Design review of an antibody Fv against a Streptomyces YlxR domain-containing protein

The target is a YlxR domain-containing protein from Streptomyces, or possibly one domain of it. The site spans its N-terminal strands and loops, along with loops from later in the chain.

Target sequence: MLSMRCVNCAGTVQDFRRLTDAEKTYVAGQKPKHTRLGAYYRCSREGCLRFQRLGNHKDGGSFPKPETKAPGKDSELEAKAKG

Starting Fv: VH: EVQLVESGGGLVQPGGSLRLSCAASGFTINKDQMNWVRQAPGKGLEWVGEIDTLEYRSTTHYAESVKGRFTISRDDSKNSLYLQMNSLKTEDTAVYYCARGELLQITPGGFDLAFDPWGQGTTVTVSS VL: DIVMTQTPLSLSVTPGQPASISCKSSQSLLLDDGDTALNWVLQKPGQSPQRLIYEASNRYSGVPDRFSGSGSGTDFTLKISRVEAEDVGVYYCMQDYKGATFGQGTKLEIK

Folding the sequences together gives this model.
């Protein structure tokens, strides 16, 4: 757990966790080849979709918003991470 | 003009309850973190609690001195913030301010993260 | 809760002279990305509080450059290089690392 200001939480200090393998796969698709994926962390605030680079809050993005229907909320993130 | 106006203060006996209101104008209250801060007579400022944006499920956090007794809520249709105070004690006597938590200005040196605006305050007196 | 301790609690300063206010936190306010969750706020007589400094050392727009903040970790200082009559009021440090906590305040008076 790391403490950083979250761009998606209006700049408030949040705990960030390491990405899961599925999340790393998603971020790899958003970043240049050979990007060091271990430098990115996800905001732990419930419902927050923010990932950002440690030490550079402008280098980040948001995971896809989960839908409330179909087989489950995590399916869309997992599918995008694998695609 | 961005403004916050508190109301609902008054005299209440120990053990009683009171609900404070904070009406916002010039901005949409659910898009910023909102705070309650109080100031006892002749004393300094004490943070009471916060409520997060609607996007982040309006999660609340409280100072230890009020946890379990005070509840912060927001009514987005009225653009208003509330502080429900229960089991009041004489040490809760204070001027209560609401304040917007964020003026988001992201710079290479950090975030512009200070309370602005503040309301004018509403006075709560807890006395026998 | 994170405890914020200010010294002195009161200052009496001749106009044009410098002032210095110290603030200590009960834990480090340094974030893992190098930012610092420490702010300074001024409450002028009869007014609501107003912002001065964020992230220990950055002035808000409209704050005169005679105000400067410094420090890191647990020890912080607000300096006023030349005090003016309009600077009277109570100065608070405030942490926003976890929730918010104010110091006791430092009352600045002109003499």
């Amino acid at each position: 757990m790391l403490s950083m200001r979250c761009v998606n939480c209006a700049g408030t200090v949040q705990d960030f966790r390491r990405l899961t393998d599925a999340e790393k796969t998603y971020v790899a698709g958003q970043k240049p080849k050979h990007t060091r994926l271990g430098a990115y962390y996800r905001c732990s605030r419930e419902g927050c979709l923010r990932f950002q680079r440690l030490g550079n809050h402008k280098d980040g993005g948001s995971f896809p918003k989960p839908e409330t229907k179909a087989p489950g909320k995590d399916s869309e993130l997992e599918a995008k991470a694998k695609g | 003009e961005v403004q916050l106006v508190e109301s609902g203060g008054g005299l209440v006996q120990p053990g009683g309850s009171l609900r404070l209101s904070c009406a916002a104008s010039g901005f949409t209250i659910n898009k910023d973190q909102m705070n309650w801060v109080r100031q006892a007579p002749g004393k300094g400022l004490e943070w009471v609690g916060e409520i997060d944006t609607l996007e982040y499920r309006s999660t609340t956090h409280y100072a230890e001195s009020v946890k379990g007794r005070f509840t912060i809520s927001r009514d987005d249709s009225k653009n208003s913030l509330y502080l429900q105070m229960n089991s009041l004690k004489t040490e809760d006597t204070a001027v209560y301010y609401c304040a917007r938590g964020e003026l988001l200005q992201i710079t290479p040196g950090g975030f512009d993260l200070a309370f602005d605006p503040w309301g004018q305050g509403t006075t709560v007196t807890v006395s026998s | 809760d994170i405890v914020m301790t200010q010294t002195p609690l009161s200052l009496s300063v001749t106009p044009g002279q410098p002032a210095s206010i110290s603030c200590k936190s009960s834990q480090s306010l340094l974030l893992d990305d190098g930012d610092t969750a420490l702010n300074w706020v001024l409450q002028k007589p009869g007014q609501s509080p107003q912002r001065l400094i964020y992230e220990a050392s950055n002035r808000y727009s409209g704050v005169p450059d005679r105000f400067s903040g410094s420090g890191s970790g647990t020890d912080f200082t607000l300096k006023i290089s030349r005090v003016e009559a309009e600077d009277v009021g109570v100065y608070y440090c405030m942490q926003d690392y976890k929730g918010a906590t104010f110091g006791q305040g430092t009352k600045l008076e002109i003499k």

All structures are computed, and each change in binding reflects how a structure prediction model rates that variant's interface, with nothing measured. Binder residues carry H: or L: for the heavy or light chain, target residues have no prefix, and numbering is sequential along each chain. Each step mutates the baseline, the best design so far.

1. H:Tyr56Phe + H:Phe111Glu + L:Glu55Lys + L:Tyr97Leu sharply decreases predicted affinity, leaving no reliable pose. The mutations remove the hydroxyls that bond to Ser3 and the Asn8 backbone, put a charge where a ring packs against Val7 and its neighbours, and reverse a charge paired with Arg5. Any of these could be responsible, and the start remains the baseline.

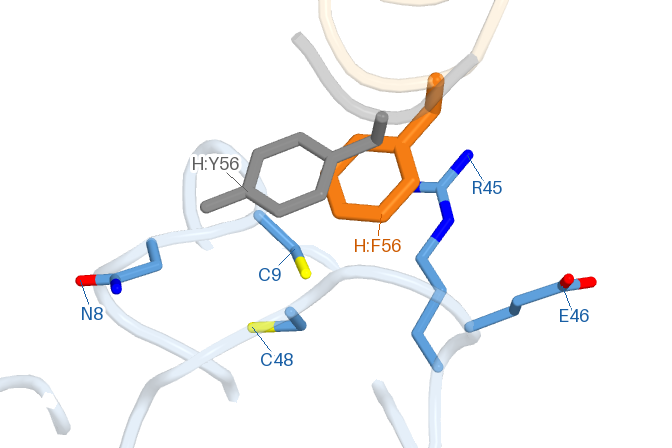
H:Tyr56Phe is shown with the old side chain gray, the new one orange, and target residues including Asn8, Cys9 and Cys48 blue. Dashes in these pictures mark polar contacts in a single prediction; the text goes by what most predictions agree on, which may be fewer bonds.

2. L:Tyr97Arg is predicted to boost binding and is carried forward. Both side chains hydrogen-bond to Ser3, so the contacts do not explain the gain, though flexible arginine may reach the serine more comfortably.

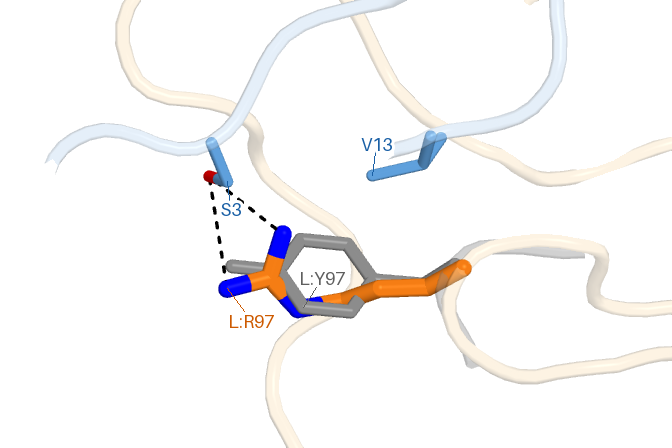
L:Tyr97Arg is shown beside Ser3 and Val13.

3. H:Tyr56Asn + L:Leu31Tyr is expected to hurt badly and is dropped. In the baseline, H:Tyr56 lies against Asn8 and Cys9, while L:Leu31 in CDR-L1 covers Ser3 and Val13. The variant cannot be placed with confidence, so lost packing at the first position and crowding at the second are only possibilities.

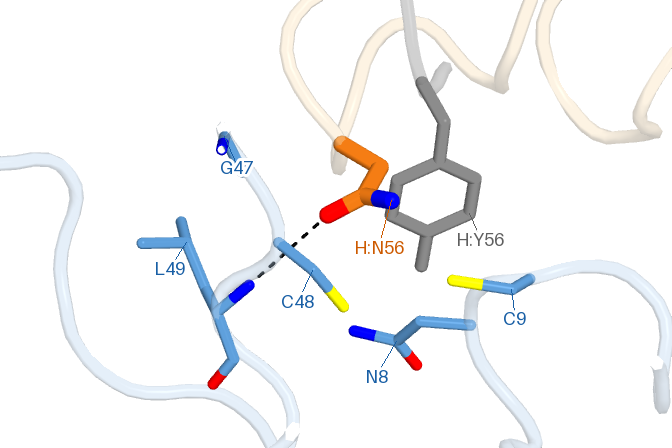
H:Tyr56Asn appears with Asn8, Cys9 and Cys48.

4. With H:Asp52Gly + H:Gln105Glu + H:Leu113Val + L:Arg97Phe, predicted affinity decreases steeply, and the baseline stands. No dependable complex emerges. The two CDR-H3 residues, H:Gln105 and H:Leu113, have little contact to lose, whereas glycine cannot keep the salt bridge to Arg45, nor phenylalanine the hydrogen bond to Ser3.

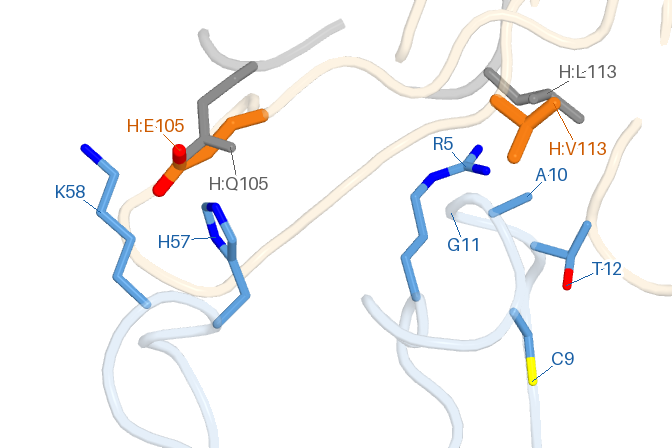
H:Leu113Val and H:Gln105Glu are overlaid on the baseline pose near Arg5, Ala10 and Thr12.

5. H:Tyr56Val + H:Phe111Leu increases predicted affinity and becomes the baseline. The valine in CDR-H2 trades tyrosine's contacts with Asn8 and Cys9 for packing against Cys48, and neighbouring H:Glu55 picks up a hydrogen bond to Asn8. The leucine in CDR-H3 retains contact with Arg5, Val7, Gly11 and His57, suggesting that this patch needs no aromatic ring. Neither mutation can be credited alone.

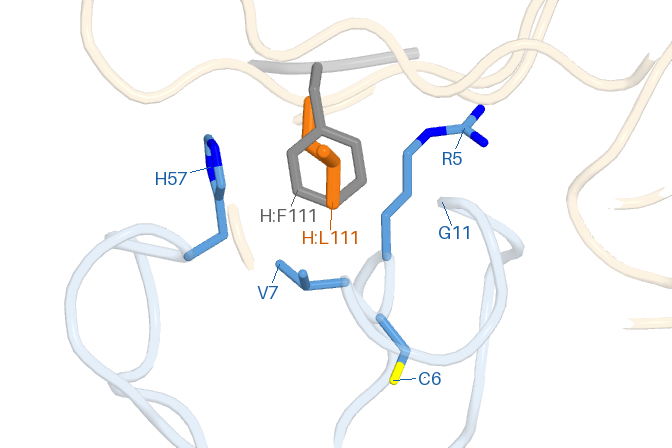
H:Phe111Leu is shown among Arg5, Val7, Gly11 and His57.

6. L:Asp32Ile + L:Arg97Asn is predicted to diminish binding greatly and is discarded. Both original residues hydrogen-bond to Ser3, and L:Asp32 also rests against Leu2. No trustworthy pose remains, plausibly because isoleucine has no polar side chain and asparagine lacks arginine's reach.

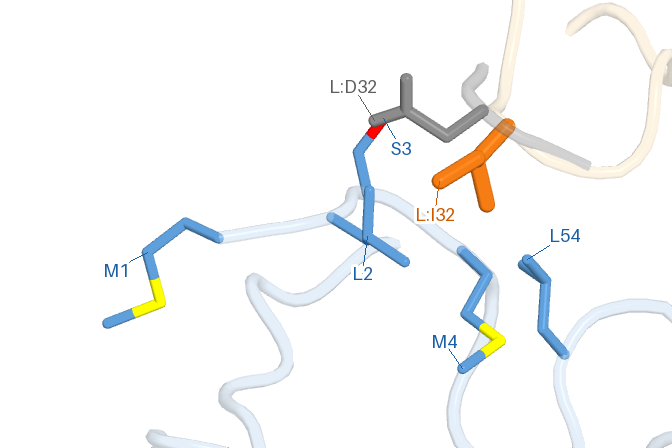
L:Asp32Ile is overlaid on the baseline pose beside Leu2, Ser3 and Met4.

7. H:Asp112Tyr leaves predicted affinity about unchanged and is not adopted. A CDR-H3 salt bridge to Arg5 gives way to a glancing contact, and H:Glu55 stops packing against Asn8. The bridge seems dispensable, perhaps because the light chain also supplies acidic partners for Arg5.

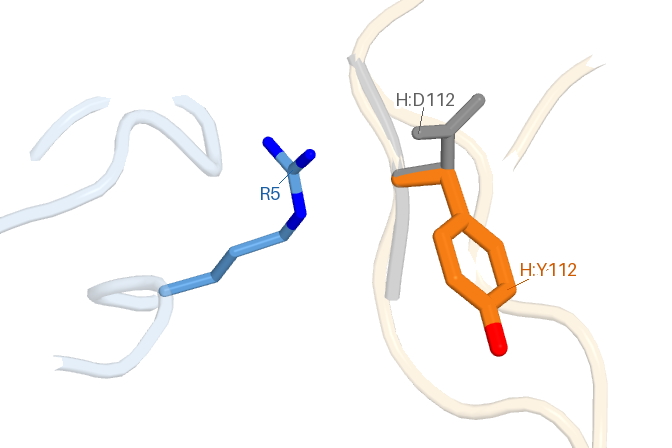
H:Asp112Tyr is shown beside Arg5, with the old binder overlaid on the new pose.

8. L:Asp96Tyr is expected to hurt severely, so the aspartate stays. This CDR-L3 residue also forms a salt bridge with Arg5, but here the same substitution leaves no credible pose. Its charge may be more important, or the position may have no room for a ring.

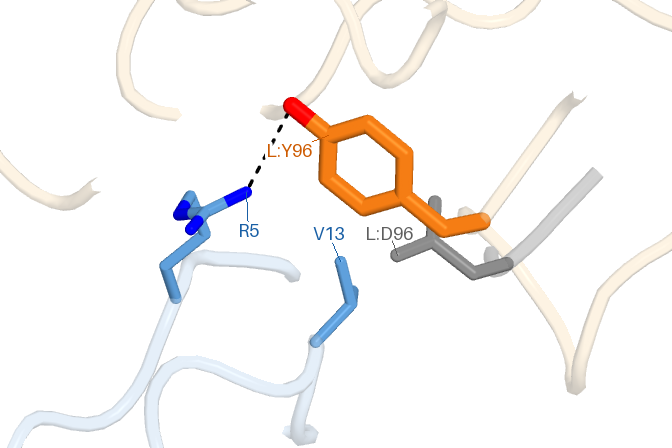
L:Asp96Tyr appears with Arg5 and Val13.

9. H:Gln33Phe + H:Asp112Tyr + L:Lys98Pro brings a large decrease in predicted affinity and is set aside. In CDR-H1, phenylalanine packs against Cys9, Ala10, Thr12 and Arg45, where glutamine only grazes the target. However, H:Tyr112 and H:Leu111 lose their hold on Arg5, and H:Glu55 leaves Asn8. Although L:Lys98 has no steady contact, proline there might distort the loop carrying L:Asp96 and L:Arg97.

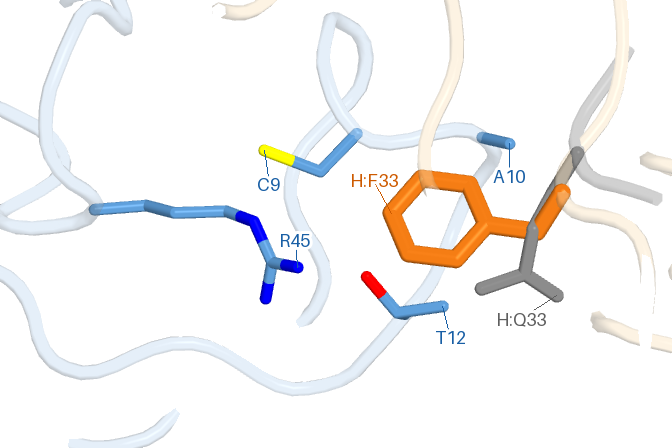
H:Gln33Phe is shown with Cys9, Ala10, Thr12 and Arg45.

10. H:Thr53Asn + H:Asp112Tyr makes little difference to predicted binding, and the baseline is retained. The threonine's bond to the Asn8 backbone and the aspartate's bridge to Arg5 disappear, along with some contacts elsewhere. A new salt bridge from H:Arg57 to Glu46 and a backbone hydrogen bond from H:Leu111 to Arg5 may compensate.

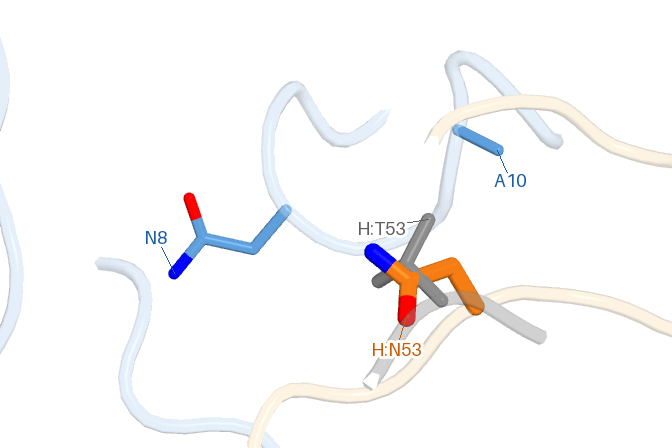
H:Thr53Asn is shown near Asn8 and Ala10.

11. L:Arg97Phe is predicted to diminish binding drastically, and arginine is kept. Phenylalanine cannot supply the side-chain hydrogen bond to Ser3, and the complex becomes uncertain. Since the similarly shaped tyrosine makes that bond in the starting design, the missing polar group is the likely problem.

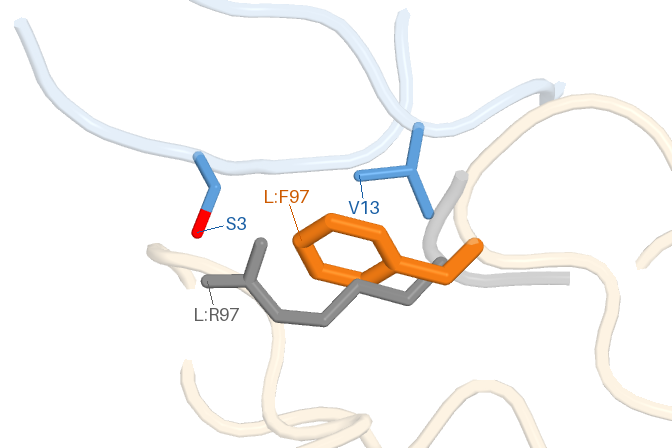
L:Arg97Phe is overlaid on the baseline pose beside Ser3 and Val13.

12. After H:Leu111Met + L:Arg97Leu, predicted affinity decreases sharply, and neither is kept. There is no reliable pose to show whether methionine preserves the packing around Val7. Losing the Ser3 bond again could be enough to explain the result, so methionine cannot be judged separately.

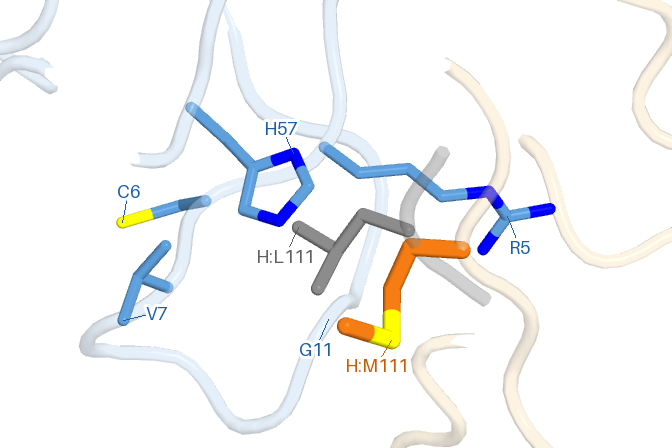
H:Leu111Met is overlaid on the baseline pose among Arg5, Val7, Gly11 and His57.

13. H:Val56Ile + H:Leu103Asn + H:Gly109Leu is expected to hurt and is dropped. Isoleucine only brushes Gly47, whereas valine packs against Cys48. In CDR-H3, asparagine gives up the contact with Ala10, and the new leucine loses glycine's backbone bond to His57. Contacts with Asn8 and Val7 also lapse, suggesting a general loosening of the heavy chain.

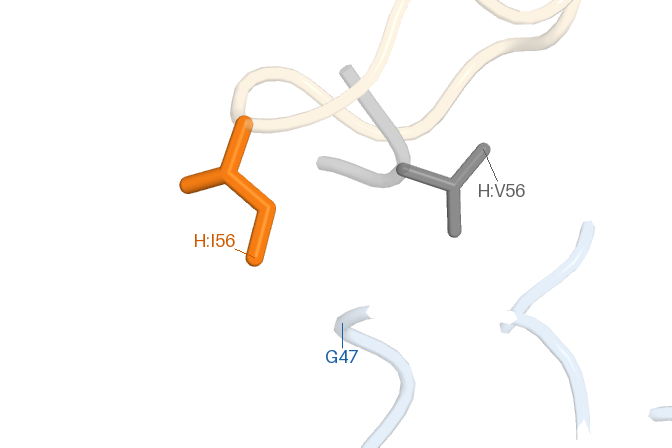
H:Val56Ile is shown near Gly47, with the old binder overlaid on the new pose.

14. H:Asp52Ala + H:Gly109Thr + H:Asp112Tyr is predicted to boost binding and gives a new baseline. The aspartates' salt bridges to Arg45 and Arg5 are lost, while threonine keeps the backbone bond to His57. H:Thr59 gains hydrogen bonds to Arg45 and Glu46, and H:Arg57 meets Gly47. A closer fit of CDR-H2 against this loop may outweigh the lost charge pairs.

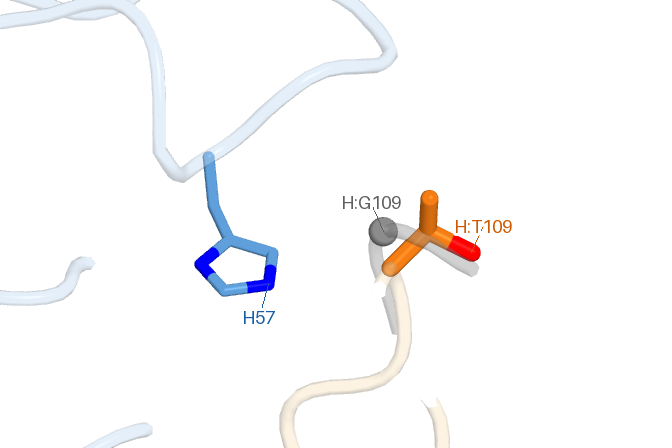
H:Gly109Thr is shown beside His57.

15. H:Glu55Ser + H:Val56Gln + L:Ala37Asp greatly decreases predicted affinity and is rejected. In the baseline, H:Glu55 bonds to Asn8, H:Val56 nestles against Cys9, Cys48 and their neighbours, and L:Ala37 skims Arg5 and Val13. The variant has no convincing pose. Placing polar groups in these close quarters may be costly, but the cause is not isolated.

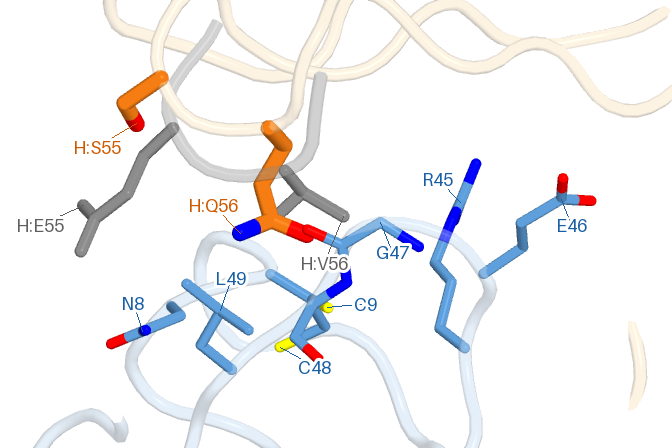
H:Val56Gln and H:Glu55Ser are overlaid on the baseline pose near Asn8, Cys9 and Cys48.

16. H:Gln33Phe + H:Leu103Gln + H:Leu113Ser + L:Asp35Gly is expected to help, and all four join the baseline. Phenylalanine extends packing from Thr12 to Cys9, Ala10 and Arg45. H:Gln103 keeps Ala10, and H:Ser113 touches Gly11 as well as Thr12. L:Gly35 makes no steady contact, but nearby L:Asp33 gains a bond to the Arg5 backbone. These gains apparently outweigh lost hydrogen bonds to Asn8. The ring makes the same contacts as in step 9, so the outcome seems to depend on the accompanying residues.

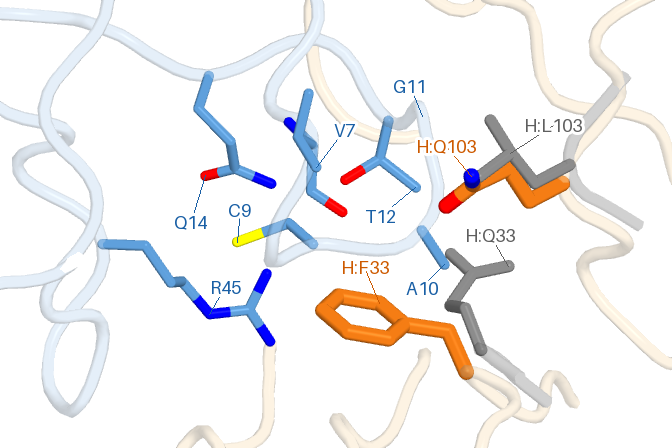
H:Gln33Phe and H:Leu103Gln appear with Cys9, Ala10, Thr12 and Arg45.

17. H:Phe33Val + H:Val56Arg + H:Gln103Tyr is predicted to diminish binding substantially and is not kept. Valine no longer reaches Cys9 or Arg45. Arginine gains Asn8 but loses Gly47, and tyrosine still touches Ala10. Hydrogen bonds to Glu46, Lys58 and Arg5 vanish elsewhere, suggesting that the changes in size disturb the wider fit.

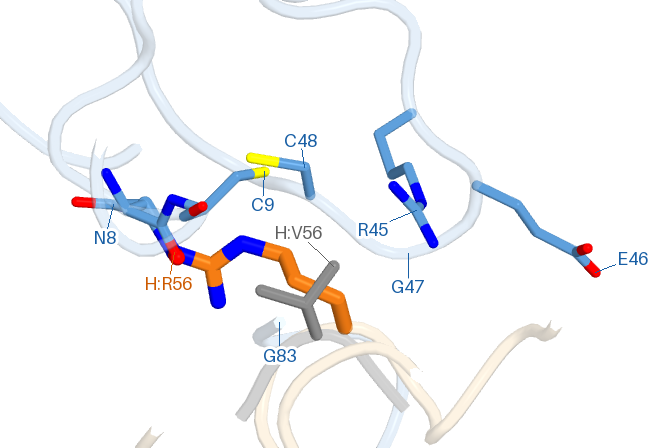
H:Val56Arg is shown with Asn8, Cys9, Gly47 and Cys48.

The best design comes from step 16 and has far higher predicted affinity than the start. It carries H:Gln33Phe + H:Asp52Ala + H:Tyr56Val + H:Leu103Gln + H:Gly109Thr + H:Phe111Leu + H:Asp112Tyr + H:Leu113Ser + L:Asp35Gly + L:Tyr97Arg.

Final Fv: VH: EVQLVESGGGLVQPGGSLRLSCAASGFTINKDFMNWVRQAPGKGLEWVGEIATLEVRSTTHYAESVKGRFTISRDDSKNSLYLQMNSLKTEDTAVYYCARGEQLQITPTGLYSAFDPWGQGTTVTVSS VL: DIVMTQTPLSLSVTPGQPASISCKSSQSLLLDDGGTALNWVLQKPGQSPQRLIYEASNRYSGVPDRFSGSGSGTDFTLKISRVEAEDVGVYYCMQDRKGATFGQGTKLEIK

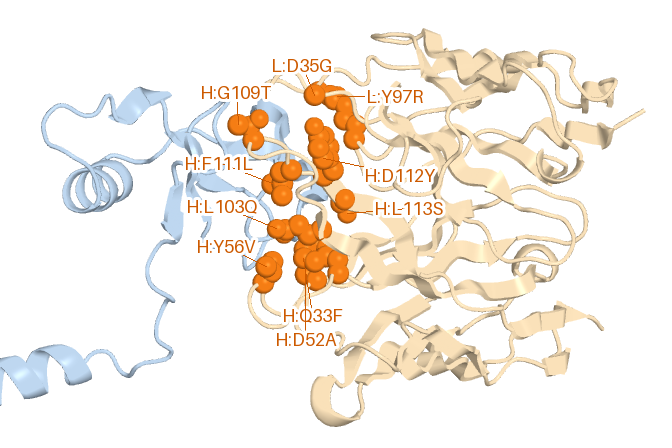
The whole complex shows the target in pale blue and the binder in pale orange, with side chains that differ from the start as orange spheres.

The predictions favor a polar light-chain grip on the target's first strand. Single mutations give the clearest evidence: L:97 needs a hydrogen-bonding side chain for Ser3, with arginine the best tried, and L:Asp96 should stay paired with Arg5. L:Asp32 bonds to Ser3, L:Glu55 pairs with Arg5 and L:Leu31 covers Val13, though these were changed only in combinations.

On the heavy chain, the predictions favor well-fitted nonpolar packing: a ring at H:33 across Cys9, Ala10, Thr12 and Arg45, a compact valine at H:56 against Cys9 and Cys48, and leucine at H:111 over Val7. Backbone hydrogen bonds from H:Thr59, H:Pro108 and H:Thr109 hold the surrounding loops, and H:Glu50 pairs with Arg45. These side-chain preferences come from grouped mutations and are less certain.

Avoid nonpolar residues at L:97 and a bulky, uncharged replacement at L:96, and be wary of proline at L:98 or asparagine, glutamine or arginine at H:56. Salt bridges are not all equally valuable here, since the best predicted design does without those from H:Asp52 and H:Asp112 while keeping both light-chain bridges to Arg5.